Scientist: I want to learn what makes a small binder better against a mitotic cyclin, starting from these two chains.
Target, G2/mitotic-specific cyclin C13-1 from lamiids, possibly one domain of it: MEADVLKSLKFEMGNPTMKTFLRKLTQIAQEDYESTSEQLEFLGGYLAELSLLDYGCVKFLPSLVAASVIFLSRFTLRPQLHPWNSALQRHSGYRAADLKECVCILHDLQTSRRGSALVAVREKYKQQKFKCVSTLSTPSEVPESFFEDIKDH
Starting binder, an 85-residue minibinder: DEEELIIYRYAARLMVLADLFEFVLSKKEDSDDDDDDDDEAEEIMEDLFDALEEFIENLKNYSSEEMKRLKKIAEELLEYYRKLQ

Folding the sequences together gives this model.
């Protein structure tokens, strides 16, 4: 019965999803992050699931949420580096400034310790098969300069 | 379309909730009889039931056929997971 219900749900969702946009952007985002490419992929999945449980993210386009997930994932892995670049801007269609509101919501979800289904997501991504990415620490703030127009670097 | 995006968001949320139920149930099954692990898993299950009930309640505000169908699926999942407890 459970499998039949899940098949019905997937049939209703026959159109492109945030996962499709995320997969595309992840490949681009990994070029600069070779040693952490698996962590980037799993962290993207973790943050994407957090976003789907948050009612405040409903107003954003799936492509914008996917880009924001990539932004925050790269920031978490290398907080000293600007997480957005010209390739990501070109392929996503979003400037870093466009992502600020969504990234800030995601960052709050990532750093929040509220009891809810978010705890279940955190526990799921503590597993070694996801490289324990929910245990990664992230800075308490995203520098405002990271949301300004990017420069070629 | 904005309405289609809302439908996809709620559908994706329901899929995530269902996956989380399966994950937590699998952890309870693999428990090494540690009482602390059982208590933690039970708390997470209560949070998931609360989230699924909240999900169903939020869908009452929508009248489209797609949202009604999604609500019915969510109610079936709630009943299914309650029987497993």
């Amino acid at each position: 019965m459970e499998a039949d219900v899940l098949k019905s749900l997937k049939f209703e969702m026959g159109n492109p999803t945030m996962k499709t946009f995320l997969r595309k952007l992840t490949q681009i985002a990994q070029e600069d992050y070779e040693s952490t490419s698996e962590q980037l992929e799993f962290l993207g999945g973790y943050l994407a699931e957090l976003s789907l449980l948050d009612y405040g993210c409903v107003k954003f386009l799936p492509s914008l949420v996917a880009a924001s997930v990539i932004f925050l994932s790269r920031f978490t892995l290398r907080p000293q580096l600007h997480p957005w670049n010209s390739a990501l801007q070109r392929h996503s269609g979003y400037r870093a400034a466009d992502l600020k509101e969504c990234v800030c919501i995601l960052h709050d979800l990532q750093t929040s310790r509220r009891g809810s289904a978010l705890v279940a997501v955190r526990e799921k991504y503590k597993q070694q098969k996801f490289k324990c990415v929910s245990t990664l620490s992230t800075p308490s703030e995203v520098p405002e300069s990271f949301f300004e127009d990017i420069k070629d670097h | 379309d904005e309405e289609e995006l809302i439908i996809y968001r709620y559908a994706a949320r329901l899929m995530v909730l269902a996956d989380l139920f399966e994950f937590v149930l699998s952890k309870k099954e693999d428990s090494d009889d540690d009482d602390d692990d059982d208590d933690e898993a039970e708390e997470i299950m209560e949070d998931l039931f609360d989230a699924l009930e909240e999900f169903i309640e939020n869908l009452k505000n929508y009248s489209s056929e797609e949202m009604k169908r999604l609500k019915k699926i969510a109610e079936e999942l709630l009943e299914y997971y309650r029987k497993l407890q």
How does the starting design sit?

Colleague: It is three helices, and helix 1 does most of the work. Its Arg13 hydrogen-bonds to the backbone of the target's Leu52 and Asp54, Val16 lies against Glu49, Leu52 and Leu53, and Phe23 covers Glu123, Lys124 and Gln127. Helix 2 rests on Ser116, Ala117, Val119 and Ala120 of the target, while helix 3 reaches its first few residues and Glu12. Nothing here was measured: the structures and the binding outcomes alike are computed predictions.

Scientist: The first round puts phenylalanine in place of Leu5 and threonine in place of Glu22, both on helix 1. Gain, loss or no change?

Colleague: No change, by prediction, so the starting design stays the best so far. Leu5 lies against the target's Pro62, and Phe5 holds no steady contact. Glu22 sits near the target's Glu2, a like charge; Thr22 hydrogen-bonds to that residue instead, as does the binder's Tyr81. The loss at one end may offset the gain at the other.

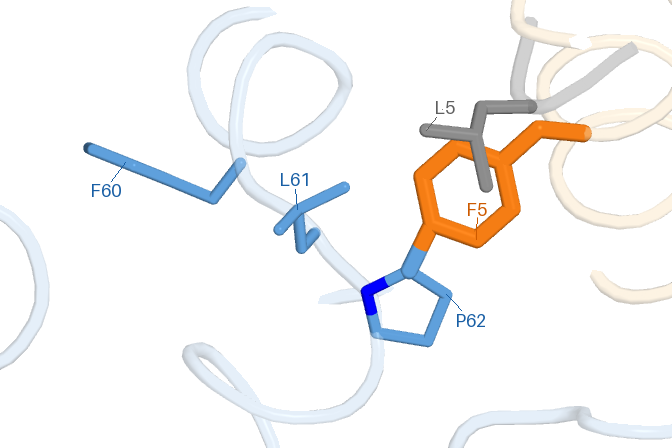
Phenylalanine in place of Leu5, near the target's Phe60, Leu61 and Pro62; old side chain gray, new one orange, target residues blue. Each close-up shows one of several predicted models, with close polar atoms joined by dashes; the discussion ignores those that don't recur across predictions.

Scientist: Next, asparagine in place of Glu22 and leucine in place of Phe23, at the far end of helix 1. Does this variant bind more or less avidly than the best design so far?

Colleague: Far less avidly, the predictions say, so neither mutation is kept. Phe23 touches the target's Glu123, Lys124 and Gln127; Leu23 keeps only Lys124. Asn22 merely grazes Leu6, and the binder's Leu48 loses Ala120. A likely reason is that leucine, smaller and without an aromatic ring, covers less of this patch, though the round doesn't separate the two mutations.

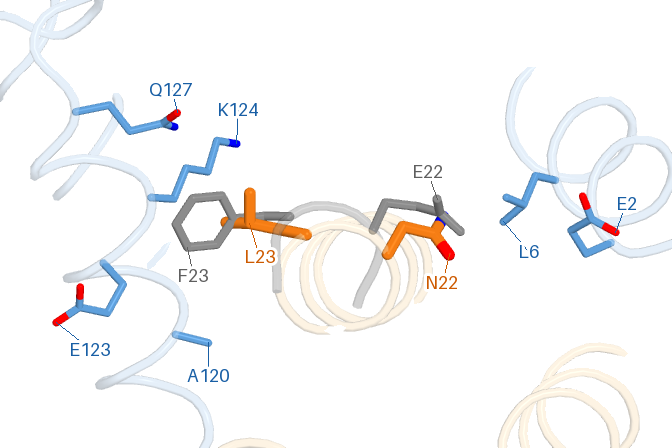
Leucine in place of Phe23 and asparagine in place of Glu22, near the target's Glu2, Leu6, Ala120, Glu123, Lys124 and Gln127.

Scientist: On helix 2, threonine replaces Glu54 and methionine replaces Phe55. How does that alter recognition of the target?

Colleague: Predicted recognition is unchanged, and the starting design remains the best. Both old side chains only brush the target's Tyr55, and so do both new ones. Arg13 loses its bond to the backbone of Asp54 and Asn58 moves off Tyr55, without visible cost. Positions touched this lightly probably contribute little.

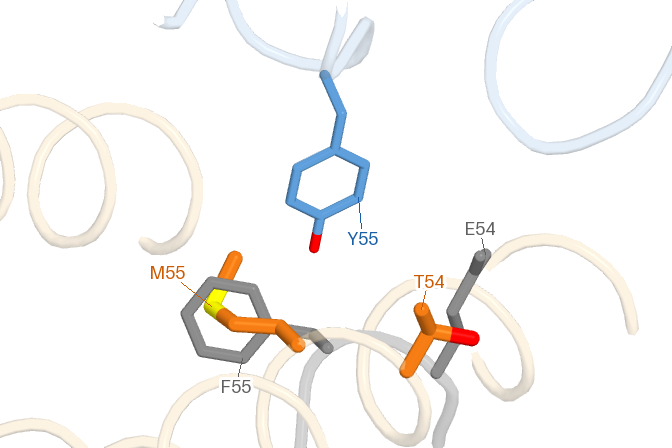
Threonine in place of Glu54 and methionine in place of Phe55, near the target's Tyr55.

Scientist: Now three mutations: glycine in place of Tyr8, histidine in place of Glu22, and glutamate in place of Arg69 on helix 3. Gain, loss or no change?

Colleague: No change is predicted, and none is carried forward. Tyr8 gives up the target's Met13, Glu22 leaves Glu2, and Arg69 loses a salt bridge with Glu12. None of the replacements makes a steady contact. Perhaps shedding the like-charge pair at Glu22 makes up for the rest, but the contacts can't show that.

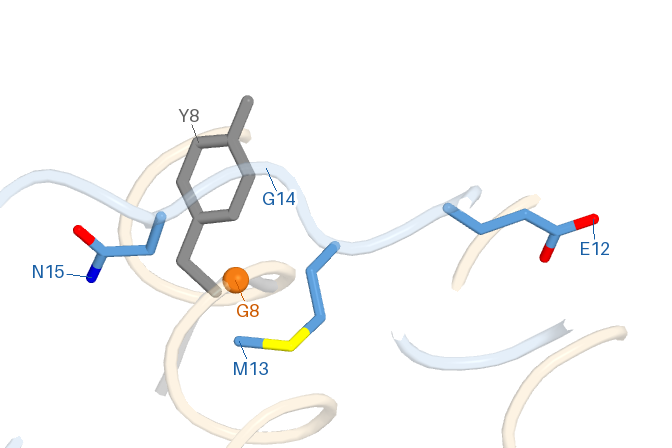
Glycine in place of Tyr8, near the target's Glu12, Met13, Gly14 and Asn15.

Scientist: Asparagine in place of Leu5, with serine in place of Glu76 on helix 3. More or less avid than the best design so far?

Colleague: More avid, according to the predictions, so both mutations are carried forward. Asn5 still lies against the target's Pro62, and Ser76 just grazes Glu2, where Glu76 had no steady contact. Glu22 no longer sits close to Glu2, but Leu14 and Met15 both lose Leu9. These contacts don't clearly explain the improvement.

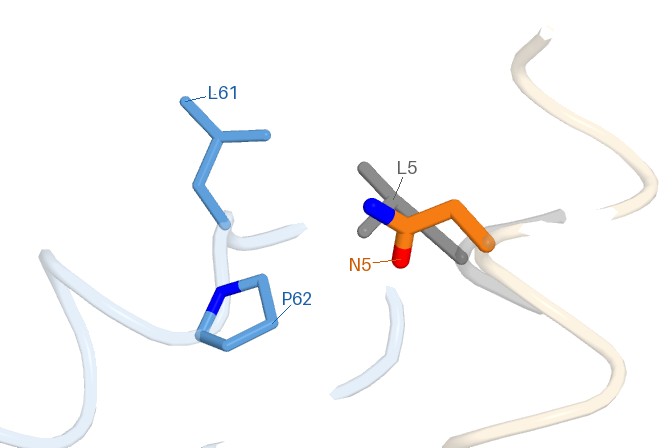
Asparagine in place of Leu5, near the target's Leu61 and Pro62.

Scientist: On top of those, asparagine replaces Tyr8, leucine replaces Ala12, and leucine replaces Ile44 on helix 2. How does recognition change?

Colleague: It improves, in the predictions, and all three join the best design so far. Asn8 keeps the target's Met13 and adds Thr17. Leu12 keeps Leu52 and adds Met13 and Thr17. Leu44 keeps Val119 and Ala120 and adds Glu123. The larger nonpolar side chain at position 12 plausibly covers more surface, but the three mutations aren't tested apart.

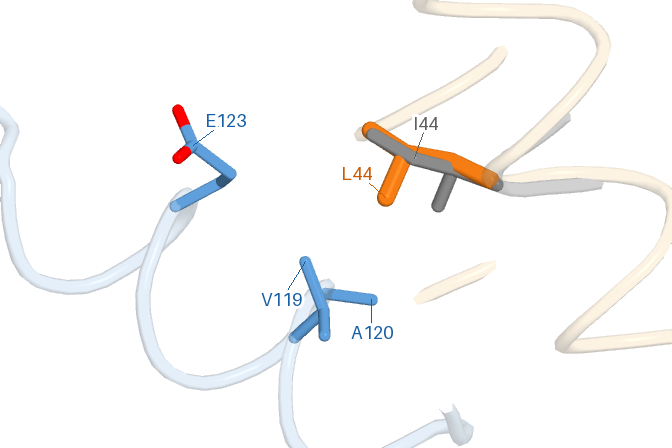
Leucine in place of Ile44, near the target's Val119, Ala120 and Glu123.

Scientist: Isoleucine in place of Arg9, glutamate in place of Tyr10 and asparagine in place of Arg13, all on helix 1. Gain, loss or no change?

Colleague: Loss, as predicted, so the best design stays as it was. Arg9 bonds to the backbone of the target's Cys57 and Phe60; Ile9 only skims the area. Glu10 barely meets Tyr55, which Tyr10 lies against. Asn13 keeps the bond to Leu52's backbone but loses the one to Asp54's, along with Leu53 and Tyr55. Losing so many polar contacts together may be the cost.

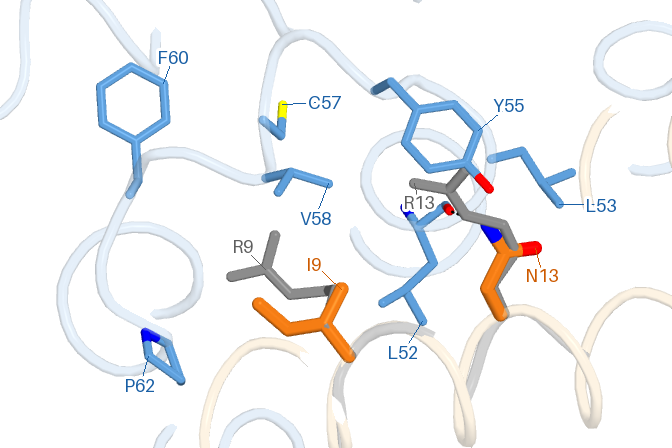
Asparagine in place of Arg13 and isoleucine in place of Arg9, near the target's Leu52, Leu53, Tyr55, Cys57, Val58, Phe60 and Pro62.

Scientist: Glutamate in place of Met15 on helix 1, with arginine in place of both Asp38 and Asn58 on helix 2. More or less avid binding?

Colleague: More avid, by prediction, and all three are carried forward. Met15 touches the target's Leu9, Lys10 and Met13; Glu15 trades them for a salt bridge with Lys19. Arg58 still lies against Tyr55, as Asn58 does, and position 38 has no steady contact before or after. The new pairing of opposite charges is a reasonable candidate for the gain, not a proven one.

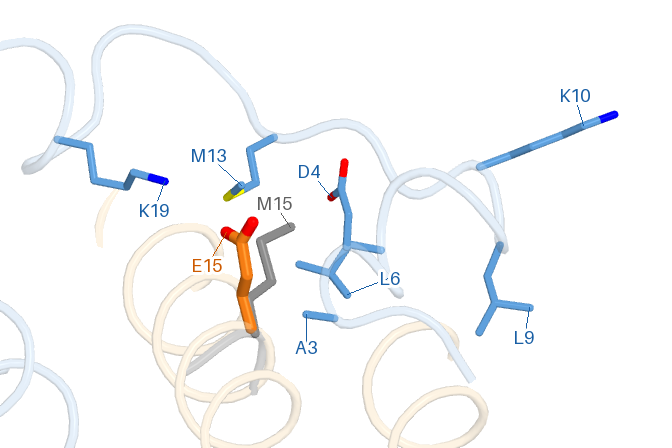
Glutamate in place of Met15, near the target's Ala3, Asp4, Leu6, Leu9, Lys10, Met13 and Lys19.

Scientist: This round has asparagine in place of Arg9, arginine in place of Glu66 and phenylalanine in place of Tyr81. How is recognition altered?

Colleague: It is predicted to be unchanged, and the best design stands. Asn9 loses the bonds to the backbone of the target's Cys57 and Phe60 and only brushes Leu52 and Val58. On helix 3, Arg66 gains a salt bridge with Glu12, while position 81 stays out of contact. Asp19 also pairs with Lys124. The new charge pairs may offset what Arg9 gave up.

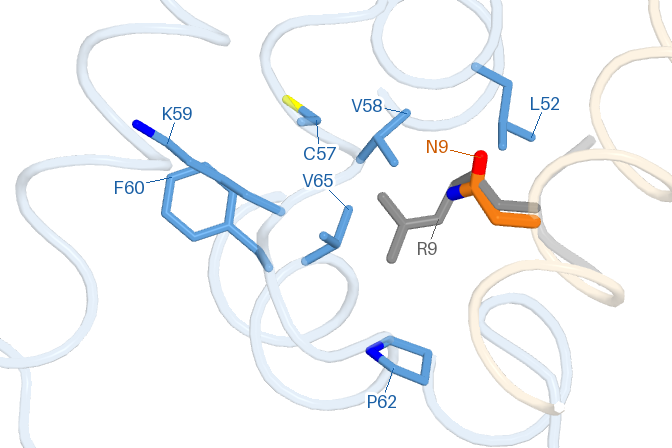
Asparagine in place of Arg9, near the target's Leu52, Cys57, Val58, Lys59, Phe60, Pro62 and Val65.

Scientist: Arginine in place of Ala11, aspartate in place of Leu44 and isoleucine in place of Leu48. Gain, loss or no change?

Colleague: A predicted loss, so nothing is kept. Arg11 leaves the target's Met13 and grazes Leu9. Asp44 only skims Val119, Ala120 and Glu123, which Leu44 lies against, and Ile48 loses Ala117. A negative charge probably suits this spot badly, beside two nonpolar residues and a glutamate, but the other two mutations may share the blame.

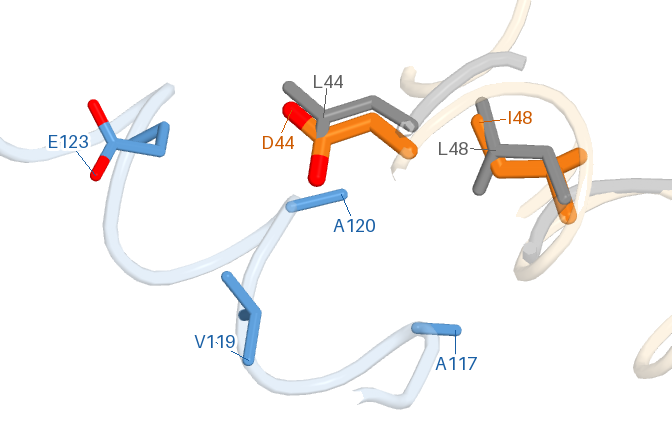
Aspartate in place of Leu44 and isoleucine in place of Leu48, near the target's Ala117, Val119, Ala120 and Glu123.

Scientist: Glutamine in place of Ile6, leucine in place of Ala51 and histidine in place of Arg69. Does the variant bind more or less avidly?

Colleague: Less avidly, the predictions suggest, and the best design is unaltered. Yet the contacts look no poorer: Gln6 grazes the target's Val58 just as Ile6 does, Leu51 now rests on Ala117, and His69 hydrogen-bonds to Glu12. Arg13 does lose its bond to Asp54's backbone. The contacts don't settle why this variant falls behind.

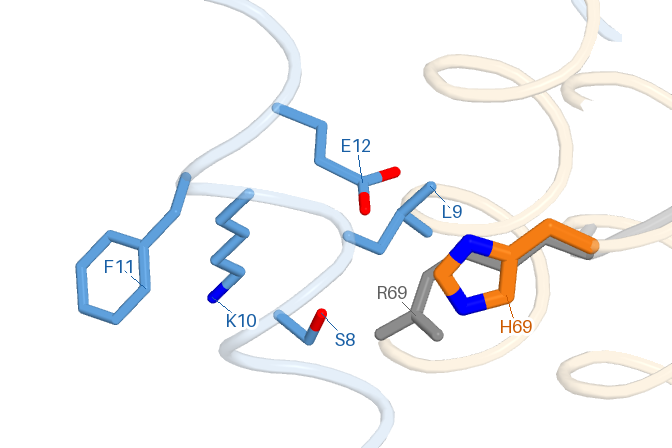
Histidine in place of Arg69, near the target's Ser8, Leu9, Lys10, Phe11 and Glu12.

Scientist: Three on helix 1: alanine in place of Glu4, glutamine in place of Asn5 and alanine in place of Arg13. How does recognition respond?

Colleague: No difference is predicted, so the best design is retained. Ala4 still brushes the target's Asn15, and Gln5 lies against Pro62 as Asn5 does. Ala13 keeps Leu52 but loses Tyr55 and both bonds to the target's backbone. Arg9 picks up a bond to Leu52's backbone, which may compensate.

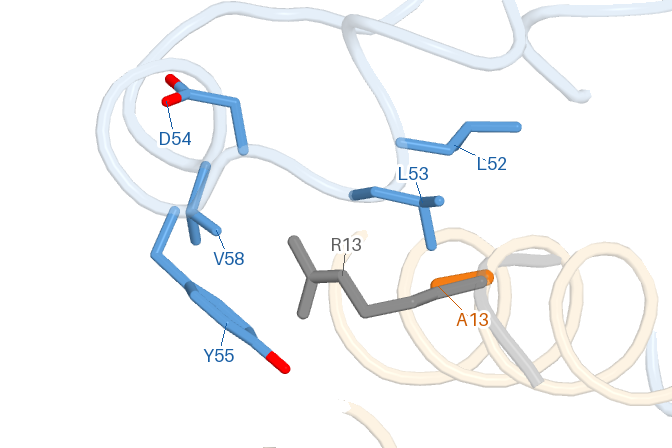
Alanine in place of Arg13, near the target's Leu52, Leu53, Asp54, Tyr55 and Val58.

Scientist: Valine in place of Leu12, alanine in place of Leu14 and methionine in place of Val16. Gain, loss or no change?

Colleague: Loss, and a large one by prediction; all three are dropped. Val12 keeps the target's Leu52 but not Met13 or Lys19. Ala14 just touches Met13, and Met16 holds the same three residues as Val16. Glu15 also loses its salt bridge with Lys19. The shorter side chain at position 12 may reach too little, though the round doesn't isolate it.

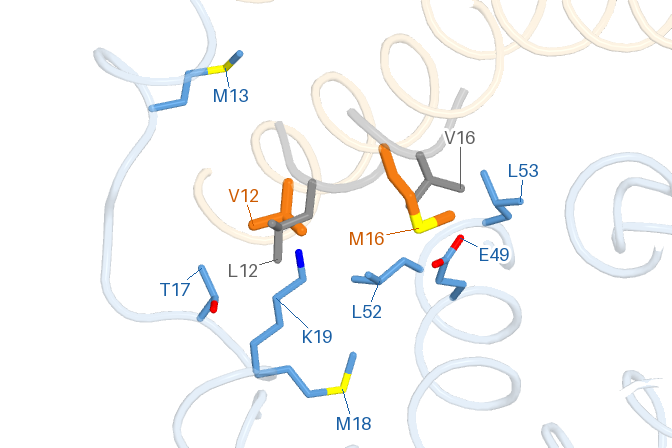
Methionine in place of Val16 and valine in place of Leu12, near the target's Met13, Thr17, Met18, Lys19, Glu49, Leu52 and Leu53.

Scientist: Histidine in place of Leu12, leucine in place of Ala51 and arginine in place of Glu66. More or less avid than the best design so far?

Colleague: Much less avid, in the predictions, so none is kept. His12 touches the same target residues as Leu12: Met13, Lys19 and Leu52. Leu51 gains Ala117, and Arg66 gains a salt bridge with Glu12. Against that, Asn8 loses Thr17 and Val16 loses Leu52. A polar ring may suit Met13 and Leu52 poorly, but the contacts alone don't account for so large a drop.

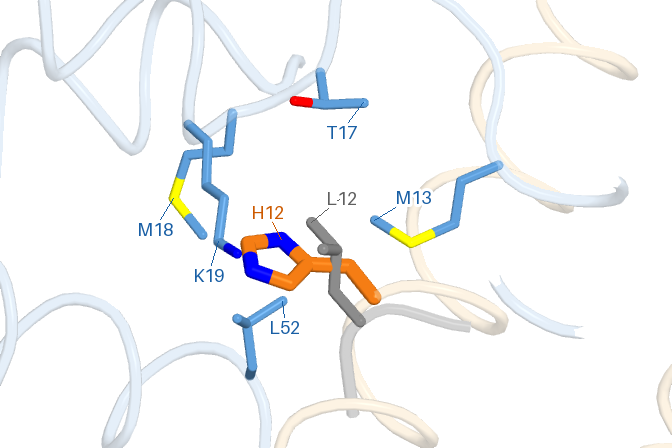
Histidine in place of Leu12, near the target's Met13, Thr17, Met18, Lys19 and Leu52.

Scientist: Glycine in place of Asn8, phenylalanine in place of Leu12 and asparagine in place of Asp47. How does this change recognition?

Colleague: Predicted recognition worsens, and the best design stays put. Asn8 touches the target's Met13, Gly14 and Thr17 and bonds to Gly14's backbone; Gly8, with no side chain to offer, loses all of it. Phe12 gives up Met13 for Pro16 and Met18. Asn47 keeps Ser116. Asn5, Arg9 and Val16 each lose a contact too, so the harm can't be pinned on one mutation.

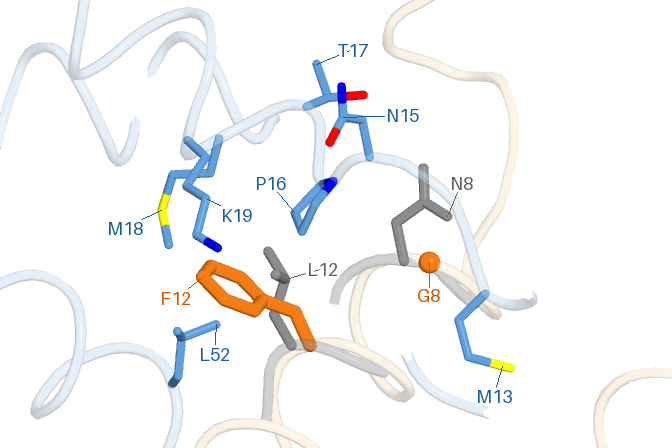
Phenylalanine in place of Leu12 and glycine in place of Asn8, near the target's Met13, Asn15, Pro16, Thr17, Met18, Lys19 and Leu52.

Scientist: On helix 2, methionine in place of Leu44 and tyrosine in place of Phe55. Gain, loss or no change?

Colleague: No change is expected, and the best design remains. Met44 lies against the target's Val119, Ala120 and Glu123 exactly as Leu44 does, and Tyr55 of the binder only brushes Tyr55 of the target, like Phe55 before it. One flexible nonpolar side chain seems able to stand in for another at position 44.

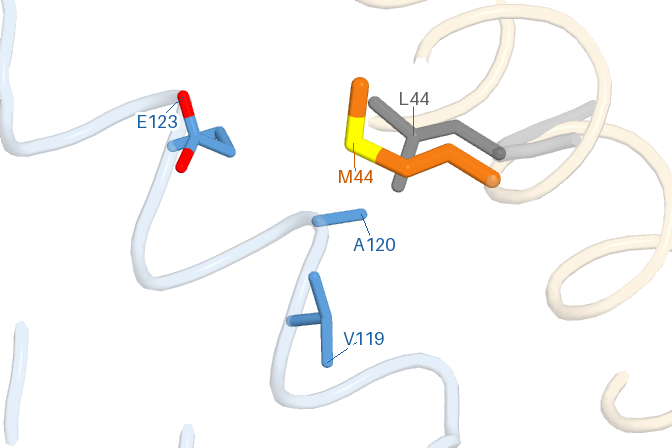
Methionine in place of Leu44, near the target's Val119, Ala120 and Glu123.

Scientist: Histidine in place of Glu15 and tryptophan in place of Leu48. Is the binding more or less avid?

Colleague: Far less avid, as modelled, so both are left behind. Glu15's salt bridge with the target's Lys19 shrinks to a glancing touch from His15, and Trp48 loses the Ala117 contact that Leu48 makes. Histidine lacks the negative charge that pairs with lysine, which may be part of the damage; the bulk of tryptophan may be another.

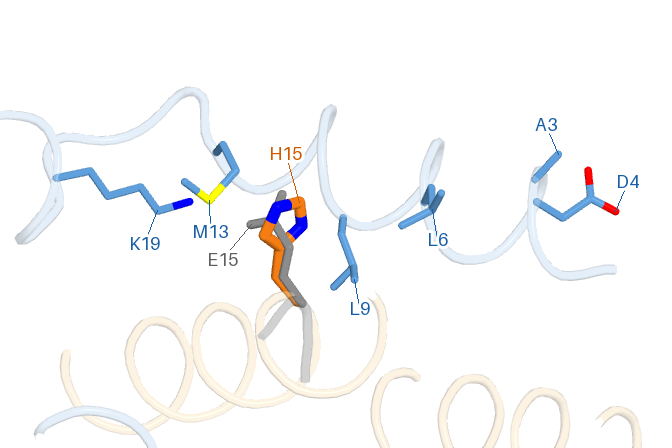
Histidine in place of Glu15, near the target's Ala3, Asp4, Leu6, Leu9, Met13 and Lys19.

Scientist: Leucine in place of Asn8, tyrosine in place of Glu15 and histidine in place of Val16. What happens to recognition?

Colleague: It worsens greatly in the predictions, and nothing is carried forward. The old side chains hold Met13, Gly14 and Thr17, then Lys19, then Glu49, Leu52 and Leu53 of the target. The model can't place any of the three new ones reliably, so there are no contacts from which to explain the drop.

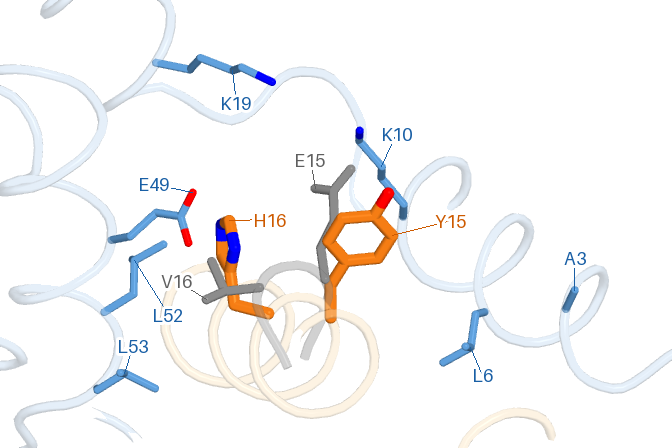
Histidine in place of Val16 and tyrosine in place of Glu15, near the target's Ala3, Leu6, Lys10, Lys19, Glu49, Leu52 and Leu53.

Scientist: Tyrosine in place of Asn8, lysine in place of Arg58 and phenylalanine in place of Arg69. Gain, loss or no change?

Colleague: Loss, the predictions indicate, so the best design keeps its side chains. Tyr8 swaps the target's Met13, Gly14 and Thr17 for Asn15, which it touches and hydrogen-bonds. Lys58 still lies against Tyr55, and Phe69 barely reaches Ser8. The larger aromatic ring may fit less well than asparagine among these loop residues, but three mutations came together.

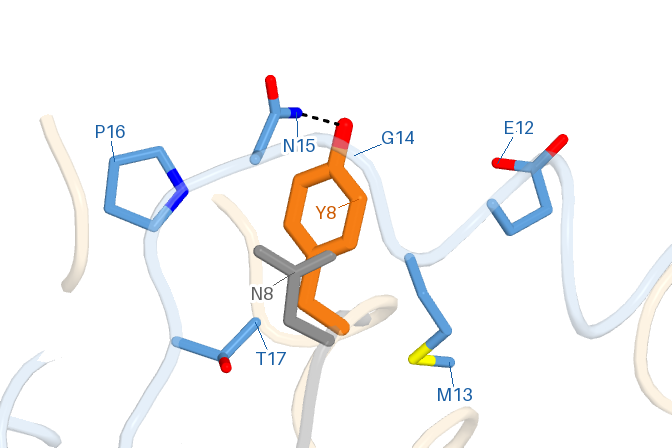
Tyrosine in place of Asn8, near the target's Glu12, Met13, Gly14, Asn15, Pro16 and Thr17.

Scientist: Which design comes out on top overall?

Colleague: The one from the round that brought in Glu15, Arg38 and Arg58. It also carries Asn5, Asn8, Leu12, Leu44 and Ser76, and is predicted to bind far better than the starting design.
Best design overall: DEEENIINRYALRLEVLADLFEFVLSKKEDSDDDDDDRDEAEELMEDLFDALEEFIERLKNYSSEEMKRLKKIAESLLEYYRKLQ

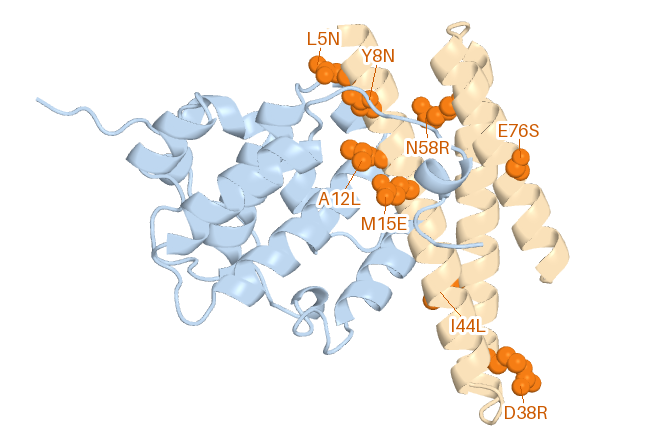
The whole final complex, target pale blue and binder pale orange, with side chains that differ from the start as orange spheres.

Scientist: What, then, does this target want from a binder?

Colleague: The predictions favor a helix 1 that carries most of the interface. At position 12 they favor leucine, against Met13, Lys19 and Leu52 of the target; valine, histidine and phenylalanine all appear in losing variants. At position 15 they favor a negative charge facing Lys19, and at position 8 a small polar asparagine by Met13, Gly14 and Thr17. Val16 and Phe23 look worth keeping, since every variant that changes them falls far behind, always with other mutations alongside.

On helix 2, position 44 wants a flexible nonpolar side chain, leucine or methionine, against Val119 and Ala120; avoid aspartate. Leucine at 48 looks safer than isoleucine or tryptophan.

Some positions seem forgiving. Asparagine at 9 and alanine at 13 each pass without predicted cost, though losing both arginines along with Tyr10 does not. Position 55 tolerates methionine or tyrosine. An added contact is no guarantee either: leucine at 51 gains Ala117 in two variants, and both are predicted to be worse. Most mutations came in groups, so these are leads to test one at a time, and whether any of these designs truly binds is unknown.